Researcher: An aspartate on a helix, flanked by hydrophobic side chains, marks this site on an HTH cro/C1-type domain-containing protein from Pseudomonadota. The binder is an antibody Fv.

Target: MSEHKATRNKDRCPSHPGAVIADILDDIDISKTEIASRLDLSRQHLYDLLAGRKPLSPQAAVKVAKALGGSPESWLRMQAAYDAWHATREVDVSHIRPIKAA

Starting design: VH: QVQLQQSGPRLVRPSQTLSLTCAISGDSITSGLIAWSWIRQSPSRGLEWLGRTFPKYVGINDYAVSVKSRITVNPDTSRNQFTLQLNSVTPEDTALYYCAREEFSFKKGSVTGFDYWGQGTLVTVSS VL: QSALTQPASVSGSPGQSITISCTGTSSDVDRFDYINWYQQHPDKAPKVLLYEVSKRPSGVSSRFSGSKSGNTASLTISGLQAEDQADYHCSSSSLFDPPVFGGGTKLTVL

Here is the predicted structure of the unmutated complex.
């Protein structure tokens, strides 16, 4: 195998959007209590999001995009990648067969 | 200060893999809200962003759609450098290749965008 | 294909002011301050000239200024000098979306 194909680190779990938000908030000199208020989230919900314990919902993605930038679509794309990586590894599909056309 | 030094071959044959390296001095590849990108330039396409690595993150819009199937950008934190691998090159991949740092800091007063660039490597793809 | 539209060329005489436009989408230009400007002399790498629409890095002359209106960002160079003859690129970049570049503008100083 001397000629190289570009390879991705596909075994790594995609980053949860909460990890990115946490790093952005670390740059900002505003308390997490105030950030939760500005995002219209409870403090517990914000901490769960930052820790990756809860998904970024479409409603929260709109609020985060307004406050921190990006688009709701970009934020939700990150969440979907994270969820798909986990679901692919957690859901048993051994009994499901391809459905062929014609 | 921060410097990006490129290395790699200048001539690559069609169907082979183009590999370039960007060594970083004066900064750490693992710095905060920073991505490390490859950008190429040709008369016909101008500046074209190809892809990036975020050392802290996985899978955040890493590659341009036009090259997504052929490209990998990898960090090497132990050597403080990052690489480009572009598979299956054609003469259309002939270009001047740059590495660049992309700063996203939310800190007051920080410069954002592509604030440091490598010296450029002209890569010709021909037989 | 560029998501940001720049004029292909602009010219001016020493001492004059010129403006280079960069037109894109609302998300690239209007909603946020994502537009950066780069100056590129022949055979040199691009160098950040302005960031976040109008902010100047240390060491960049106050002759360079930036602004935006709607979906168009503008770079203005006052007191044009021979050394300003270069290519100028705009970009829109954020943490969340792939960066895009304009097609570039060649500035000729007559």
């Amino acid at each position: 195998m001397s000629e190289h194909k570009a390879t991705r680190n596909k075994d790594r779990c995609p980053s949860h959007p909460g990890a990115v938000i946490a790093d952005i908030l670390d740059d900002i000199d505003i308390s997490k209590t105030e950030i939760a208020s500005r995002l219209d989230l409870s403090r517990q919900h914000l901490y769960d999001l930052l820790a990756g314990r809860k998904p970024l919902s479409p409603q929260a993605a709109v609020k985060v995009a307004k406050a921190l930038g990006g688009s709701p679509e970009s934020w939700l794309r990150m969440q979907a990648a994270y969820d798909a990586w986990h679901a692919t590894r957690e859901v048993d599909v051994s009994h499901i067969r391809p459905i062929k056309a014609a | 200060q921060v410097q990006l030094q490129q290395s790699g071959p200048r001539l690559v044959r069609p169907s082979q893999t183009l590999s370039l390296t960007c060594a970083i001095s004066g900064d750490s590849i693992t710095s905060g809200l920073i991505a490390w990108s490859w950008i190429r330039q040709s008369p016909s396409r101008g500046l074209e962003w190809l892809g990036r690595t975020f050392p802290k993150y996985v899978g955040i819009n890493d590659y341009a759609v036009s090259v997504k199937s052929r490209i990998t950008v990898n960090p090497d934190t132990s050597r403080n450098q990052f690489t480009l691998q572009l598979n299956s090159v054609t003469p259309e991949d002939t270009a001047l290749y740059y590495c660049a740092r992309e700063e996203f800091s939310f800190k007051k007063g920080s410069v954002t965008g592509f604030d440091y660039w490598g010296q450029g490597t002209l890569v010709t793809v021909s037989s | 294909q560029s998501a940001l539209t720049q004029p292909a060329s602009v010219s001016g005489s020493p001492g004059q002011s010129i403006t280079i436009s960069c037109t894109g989408t609302s998300s690239d230009v209007d909603r946020f301050d994502y537009i950066n400007w780069y100056q590129q002399h022949p055979d040199k790498a691009p160098k950040v000239l302005l960031y976040e629409v109008s902010k100047r890095p240390s060491g960049v002359s106050s002759r360079f200024s930036g602004s935006k209106s709607g979906n168009t960002a503008s770079l203005t160079i006052s007191g044009l000098q021979a050394e300003d003859q270069a290519d100028y690129h705009c970009s829109s970049s954020s943490l969340f979306d792939p960066p895009v570049f304009g097609g570039g503008t060649k500035l000729t100083v007559l």

Modeller: Everything I say about structure and binding comes from computation rather than measurement. Binder residues carry HC or LC, for heavy or light chain, and numbering runs sequentially along each chain. That aspartate is target D23.

Researcher: Does HC Y57N/S105N give the target a stronger partner than the starting design?

Modeller: No, a far weaker one is predicted. HC Y57 in CDR-H2 lies against target S15, V20 and D23 and hydrogen-bonds to D23, while HC S105 only grazes target D27. The candidate has no reliable pose, so blaming the lost ring is an inference.

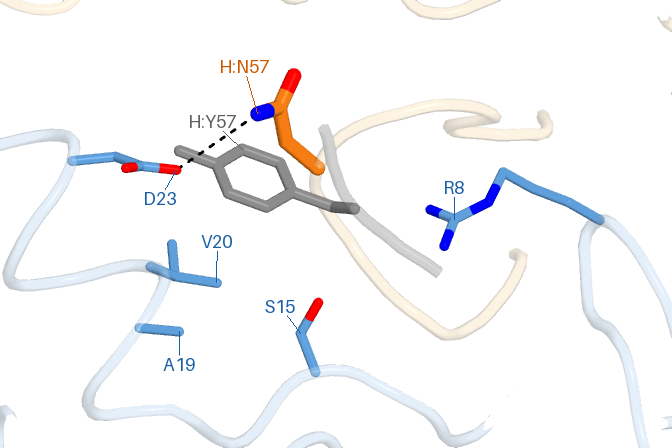
HC Y57N near target S15, V20 and D23, with the old side chain gray, the new one orange and target residues blue. Throughout, dashed lines are the polar contacts of just the one model drawn; the description keeps to bonds found in a majority of the models.

Researcher: What's the verdict on HC Y57W/LC D97G?

Modeller: Neutral: predicted binding is about unchanged, and the current lead stays. Tryptophan keeps the packing against target V20 and D23 and the D23 hydrogen bond. The pose shifts, bringing HC L33 against target D27 and HC K56 against D23. That may offset the hydrogen bonds lost from LC D97 to target S74 and LC Y34 to target G70.

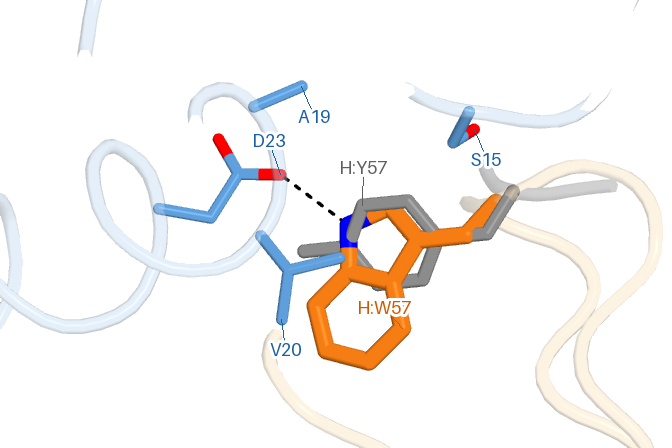
HC Y57W beside target S15, A19, V20 and D23.

Researcher: Does HC Y57D/LC R31K bind more tightly or more loosely than the current lead?

Modeller: Far more loosely in the prediction, with no dependable pose. LC R31 has no steady contact to lose, whereas the HC swap replaces a ring bonded to target D23 with a carboxylate. Charge repulsion plausibly compounds the lost packing.

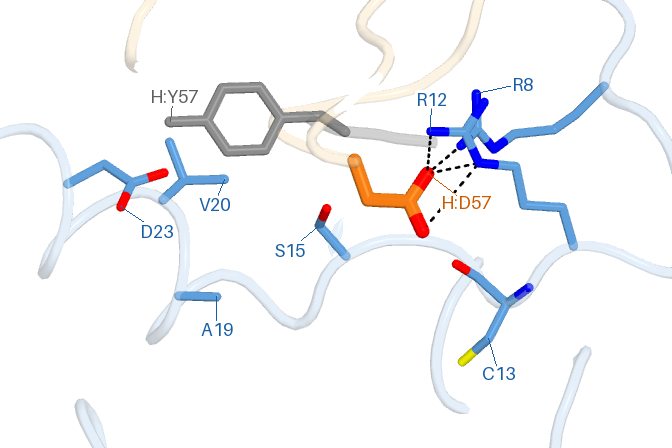
HC Y57D with target R12, S15, V20 and D23.

Researcher: Does HC W36Y/V58P improve binding?

Modeller: No, modelled binding is worse. HC V58 nestles against target R12, C13 and P14. Proline keeps the backbone hydrogen bonds to target S15 but packs against R12 alone, and HC L33 loses contact with target D23. Thinner packing may explain it, though HC position 36, away from the target in both designs, could act indirectly.

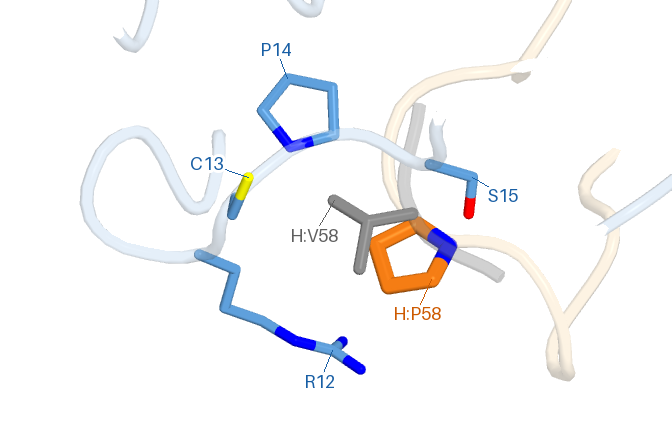
HC V58P beside target R12, C13, P14 and S15.

Researcher: Would you expect HC K56F/V58I to destabilise the complex?

Modeller: Yes, severe destabilisation is predicted. Phenylalanine cannot replace the salt bridge from HC K56 to target D23, and isoleucine adds bulk where HC V58 meets the target loop. With no trustworthy pose, I can't apportion the loss.

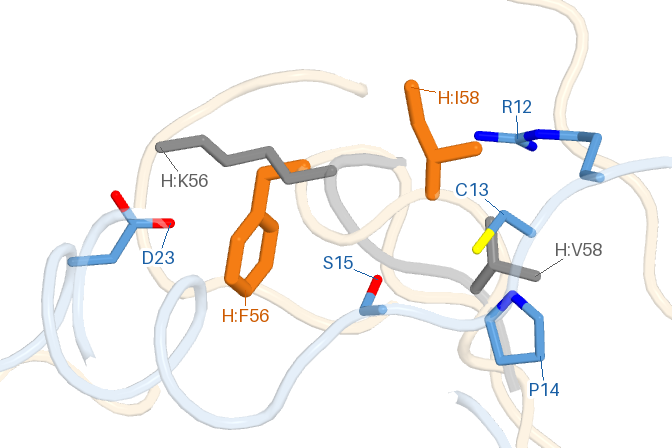
HC K56F/V58I laid onto the earlier pose, with target R12, C13, P14, S15 and D23.

Researcher: Is HC Y57F/LC D97N a stronger partner for the target?

Modeller: No, it is computed to be weaker. In a shifted pose, phenylalanine covers target S15, A19, V20 and D23 but lacks the hydroxyl that bonds to D23. LC N97 also loses the hydrogen bond to target S74. Since the tryptophan candidate tolerates losing that one, I suspect the missing hydroxyl.

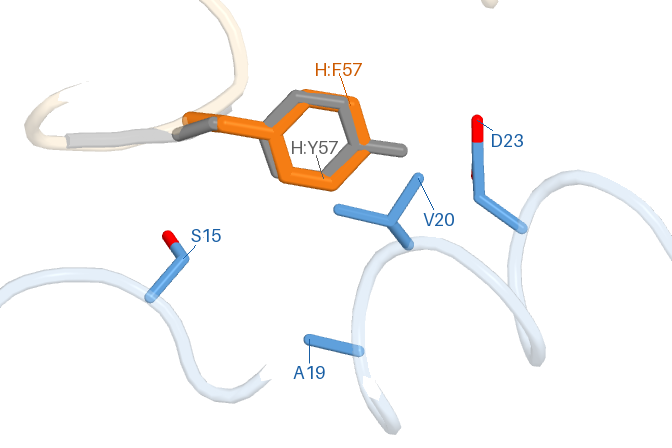
HC Y57F among target S15, A19, V20 and D23.

Researcher: What's the verdict on HC F106N/K107H?

Modeller: Neutral, with similar predicted binding, so neither swap is kept. HC F106 in CDR-H3 rests on target I24 and I28, and its backbone bonds to D27. Asparagine merely brushes all three as the pose moves, while HC H107 still lies against target D27, as lysine does. The contacts don't explain why this costs so little.

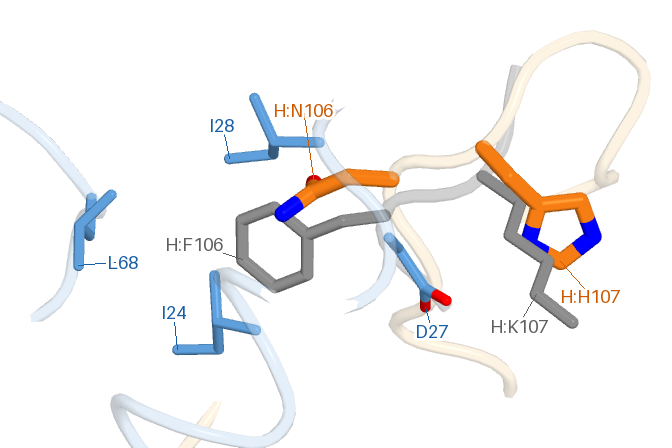
HC F106N/K107H with target I24, D27, I28 and L68.

Researcher: Does HC L33H/LC Y34N hold the target more tightly or more loosely?

Modeller: More loosely, as modelled. HC L33 sits against target D23 and I24, while the more polar histidine only skims D23. The shorter LC N34 loses tyrosine's hydrogen bond to the target G70 backbone. Either loss could matter.

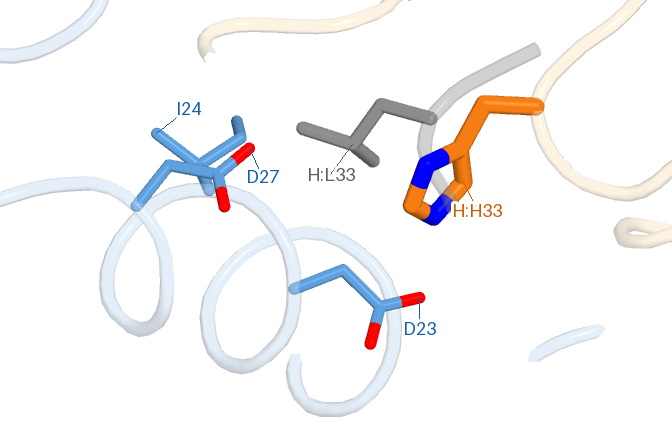
HC L33H near target D23, I24 and D27.

Researcher: Does HC Y57L/LC R31N make it bind better?

Modeller: No, predicted binding falls. Leucine gives up target S15, V20 and D23 for M78. In the shifted pose, HC K56 gains a backbone bond to target S15 and HC I60 reaches target R77, but HC V58 leaves target C13. LC position 31 remains without steady contact. The gains apparently cannot replace tyrosine's hold.

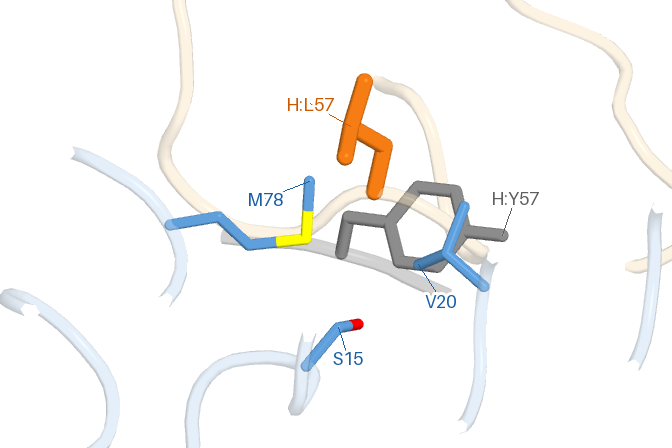
HC Y57L with target S15, V20 and M78, the old binder laid onto the new pose.

Researcher: Would HC Y57L/K107R destabilise the complex?

Modeller: Yes, a large loss of stability is expected, and no convincing pose emerges. Leucine again removes the ring and hydroxyl, while arginine replaces a lysine lying against target D27. The drop exceeds that of the other leucine candidate, suggesting that the accompanying swap matters too.

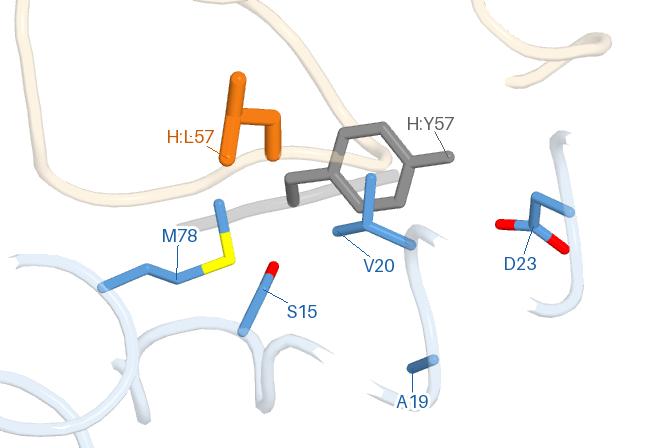
HC Y57L with target S15, V20, D23 and M78.

Researcher: Does HC Y57W/LC F96E make a stronger partner?

Modeller: No, a weaker one by prediction. Tryptophan again preserves the bond to target D23. LC F96 in CDR-L3 covers target G69, G70, W75 and M78; glutamate retains only G70 and W75, and LC D97 loses its bond to target S74. A charge on this hydrophobic patch is the likelier culprit.

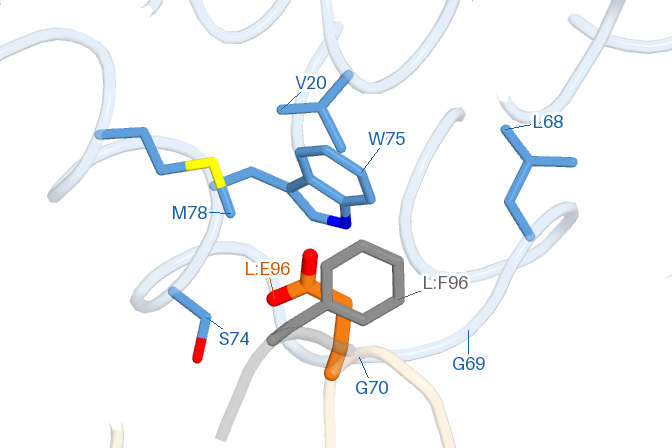
LC F96E near target G69, G70, W75 and M78.

Researcher: And the verdict on HC V58W/LC Y34L?

Modeller: Unfavourable, with weaker computed binding. Tryptophan keeps target R12 and the backbone bonds to S15, but trades C13 and P14 for packing and a hydrogen bond at N9. LC L34 cannot make tyrosine's bond to target G70. The pose shifts and adds contacts, including a salt bridge from LC D97 to target R77, yet these seem not to compensate.

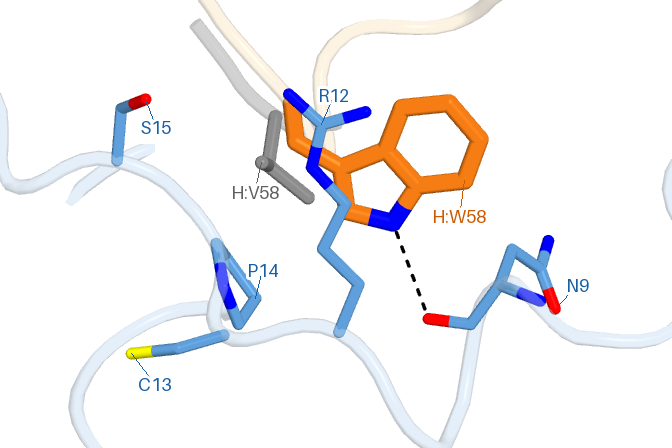
HC V58W beside target N9, R12, C13, P14 and S15.

Researcher: Does HC T30N/S110R bind more tightly or more loosely?

Modeller: More tightly in the prediction, and it becomes the current lead. Neither position, in CDR-H1 and CDR-H3 respectively, touches the target steadily before or after. The pose shifts and LC Y34 loses its bond to target G70, so contacts don't explain the gain. Loop shape or the added positive charge might contribute.

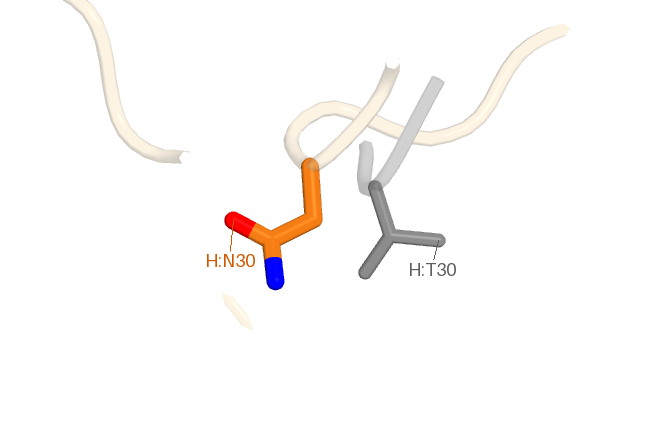
HC T30N, with no target residue close enough to draw.

Researcher: Does adding HC G32P/LC F96L improve binding?

Modeller: Yes, predicted binding rises, and both swaps join the current lead. Proline meets target D23, where glycine has no steady contact, and may stiffen CDR-H1. LC F96, by now against target V20, W75 and M78, gives way to a leucine against S74, W75 and M78, preserving hydrophobic cover. LC Y34 regains its bond to target G70. Neither swap can be credited alone.

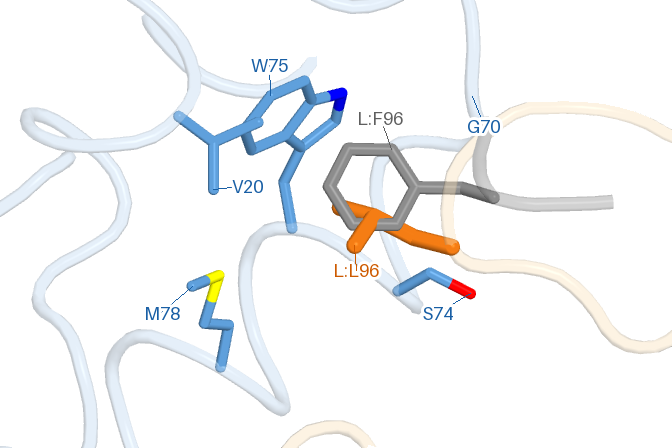
LC F96L among target V20, S74, W75 and M78.

Researcher: Would you expect HC F106Y/LC D97N to destabilise that complex?

Modeller: Yes, it is predicted to be less stable. Tyrosine keeps the contacts with target I24, D27, I28 and L68 and adds a hydrogen bond to the L68 backbone. LC N97 still bonds to target S71 and S74 and packs against G70 and S71, but loses aspartate's bond to the S71 backbone. That loss, the missing charge or the cost of burying a hydroxyl could be responsible.

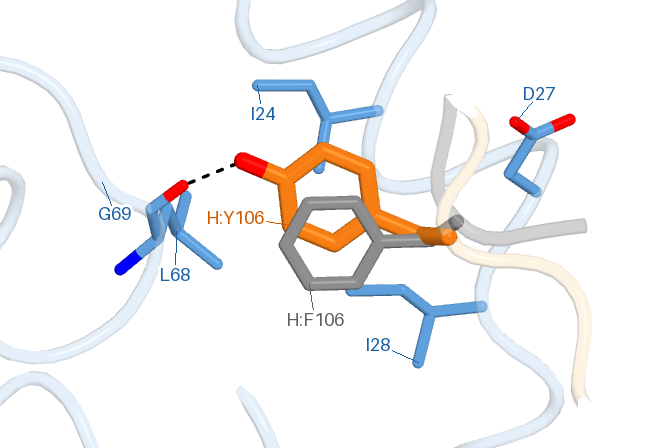
HC F106Y beside target I24, D27, I28 and L68.

Researcher: Which design is best overall?

Modeller: The one carrying HC T30N/G32P/S110R and LC F96L, predicted to bind far better than the start.

Final design: VH: QVQLQQSGPRLVRPSQTLSLTCAISGDSINSPLIAWSWIRQSPSRGLEWLGRTFPKYVGINDYAVSVKSRITVNPDTSRNQFTLQLNSVTPEDTALYYCAREEFSFKKGRVTGFDYWGQGTLVTVSS VL: QSALTQPASVSGSPGQSITISCTGTSSDVDRFDYINWYQQHPDKAPKVLLYEVSKRPSGVSSRFSGSKSGNTASLTISGLQAEDQADYHCSSSSLLDPPVFGGGTKLTVL

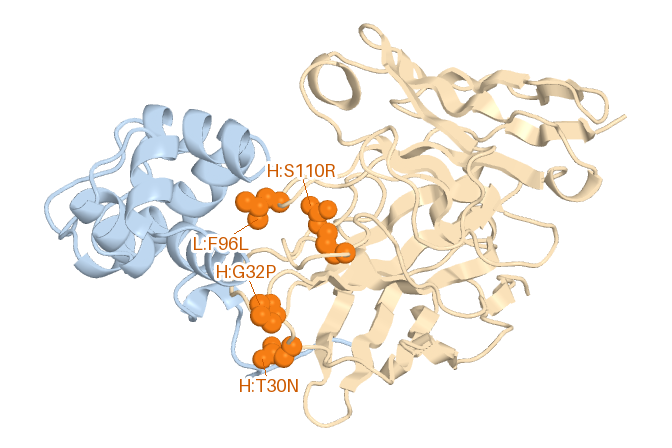
The whole final complex, target pale blue and binder pale orange, with side chains that differ from the start as orange spheres.

Researcher: What does this target want from a binder?

Modeller: The swaps come in pairs, so preferences at single positions are inferred. Around target D23, the predictions favour a positive charge at HC 56, an aromatic hydrogen-bond donor at HC 57, and nonpolar packing from HC P32 and L33. Compact HC V58 suits the target loop from R12 to S15.

Target W75 and M78 favour hydrophobic partners, supplied by LC L95, LC L96 and HC I60. Nearby, LC D97 bonds to target S71 and S74, and LC Y34 to target G70. HC F106 and K107 cover the area around target D27 but appear more tolerant, and HC N30 and R110 help as a pair without steady contact.

The predictions argue against nonaromatic residues at HC 57, removing the charge at HC 56, proline or extra bulk at HC 58, and an acid at LC 96.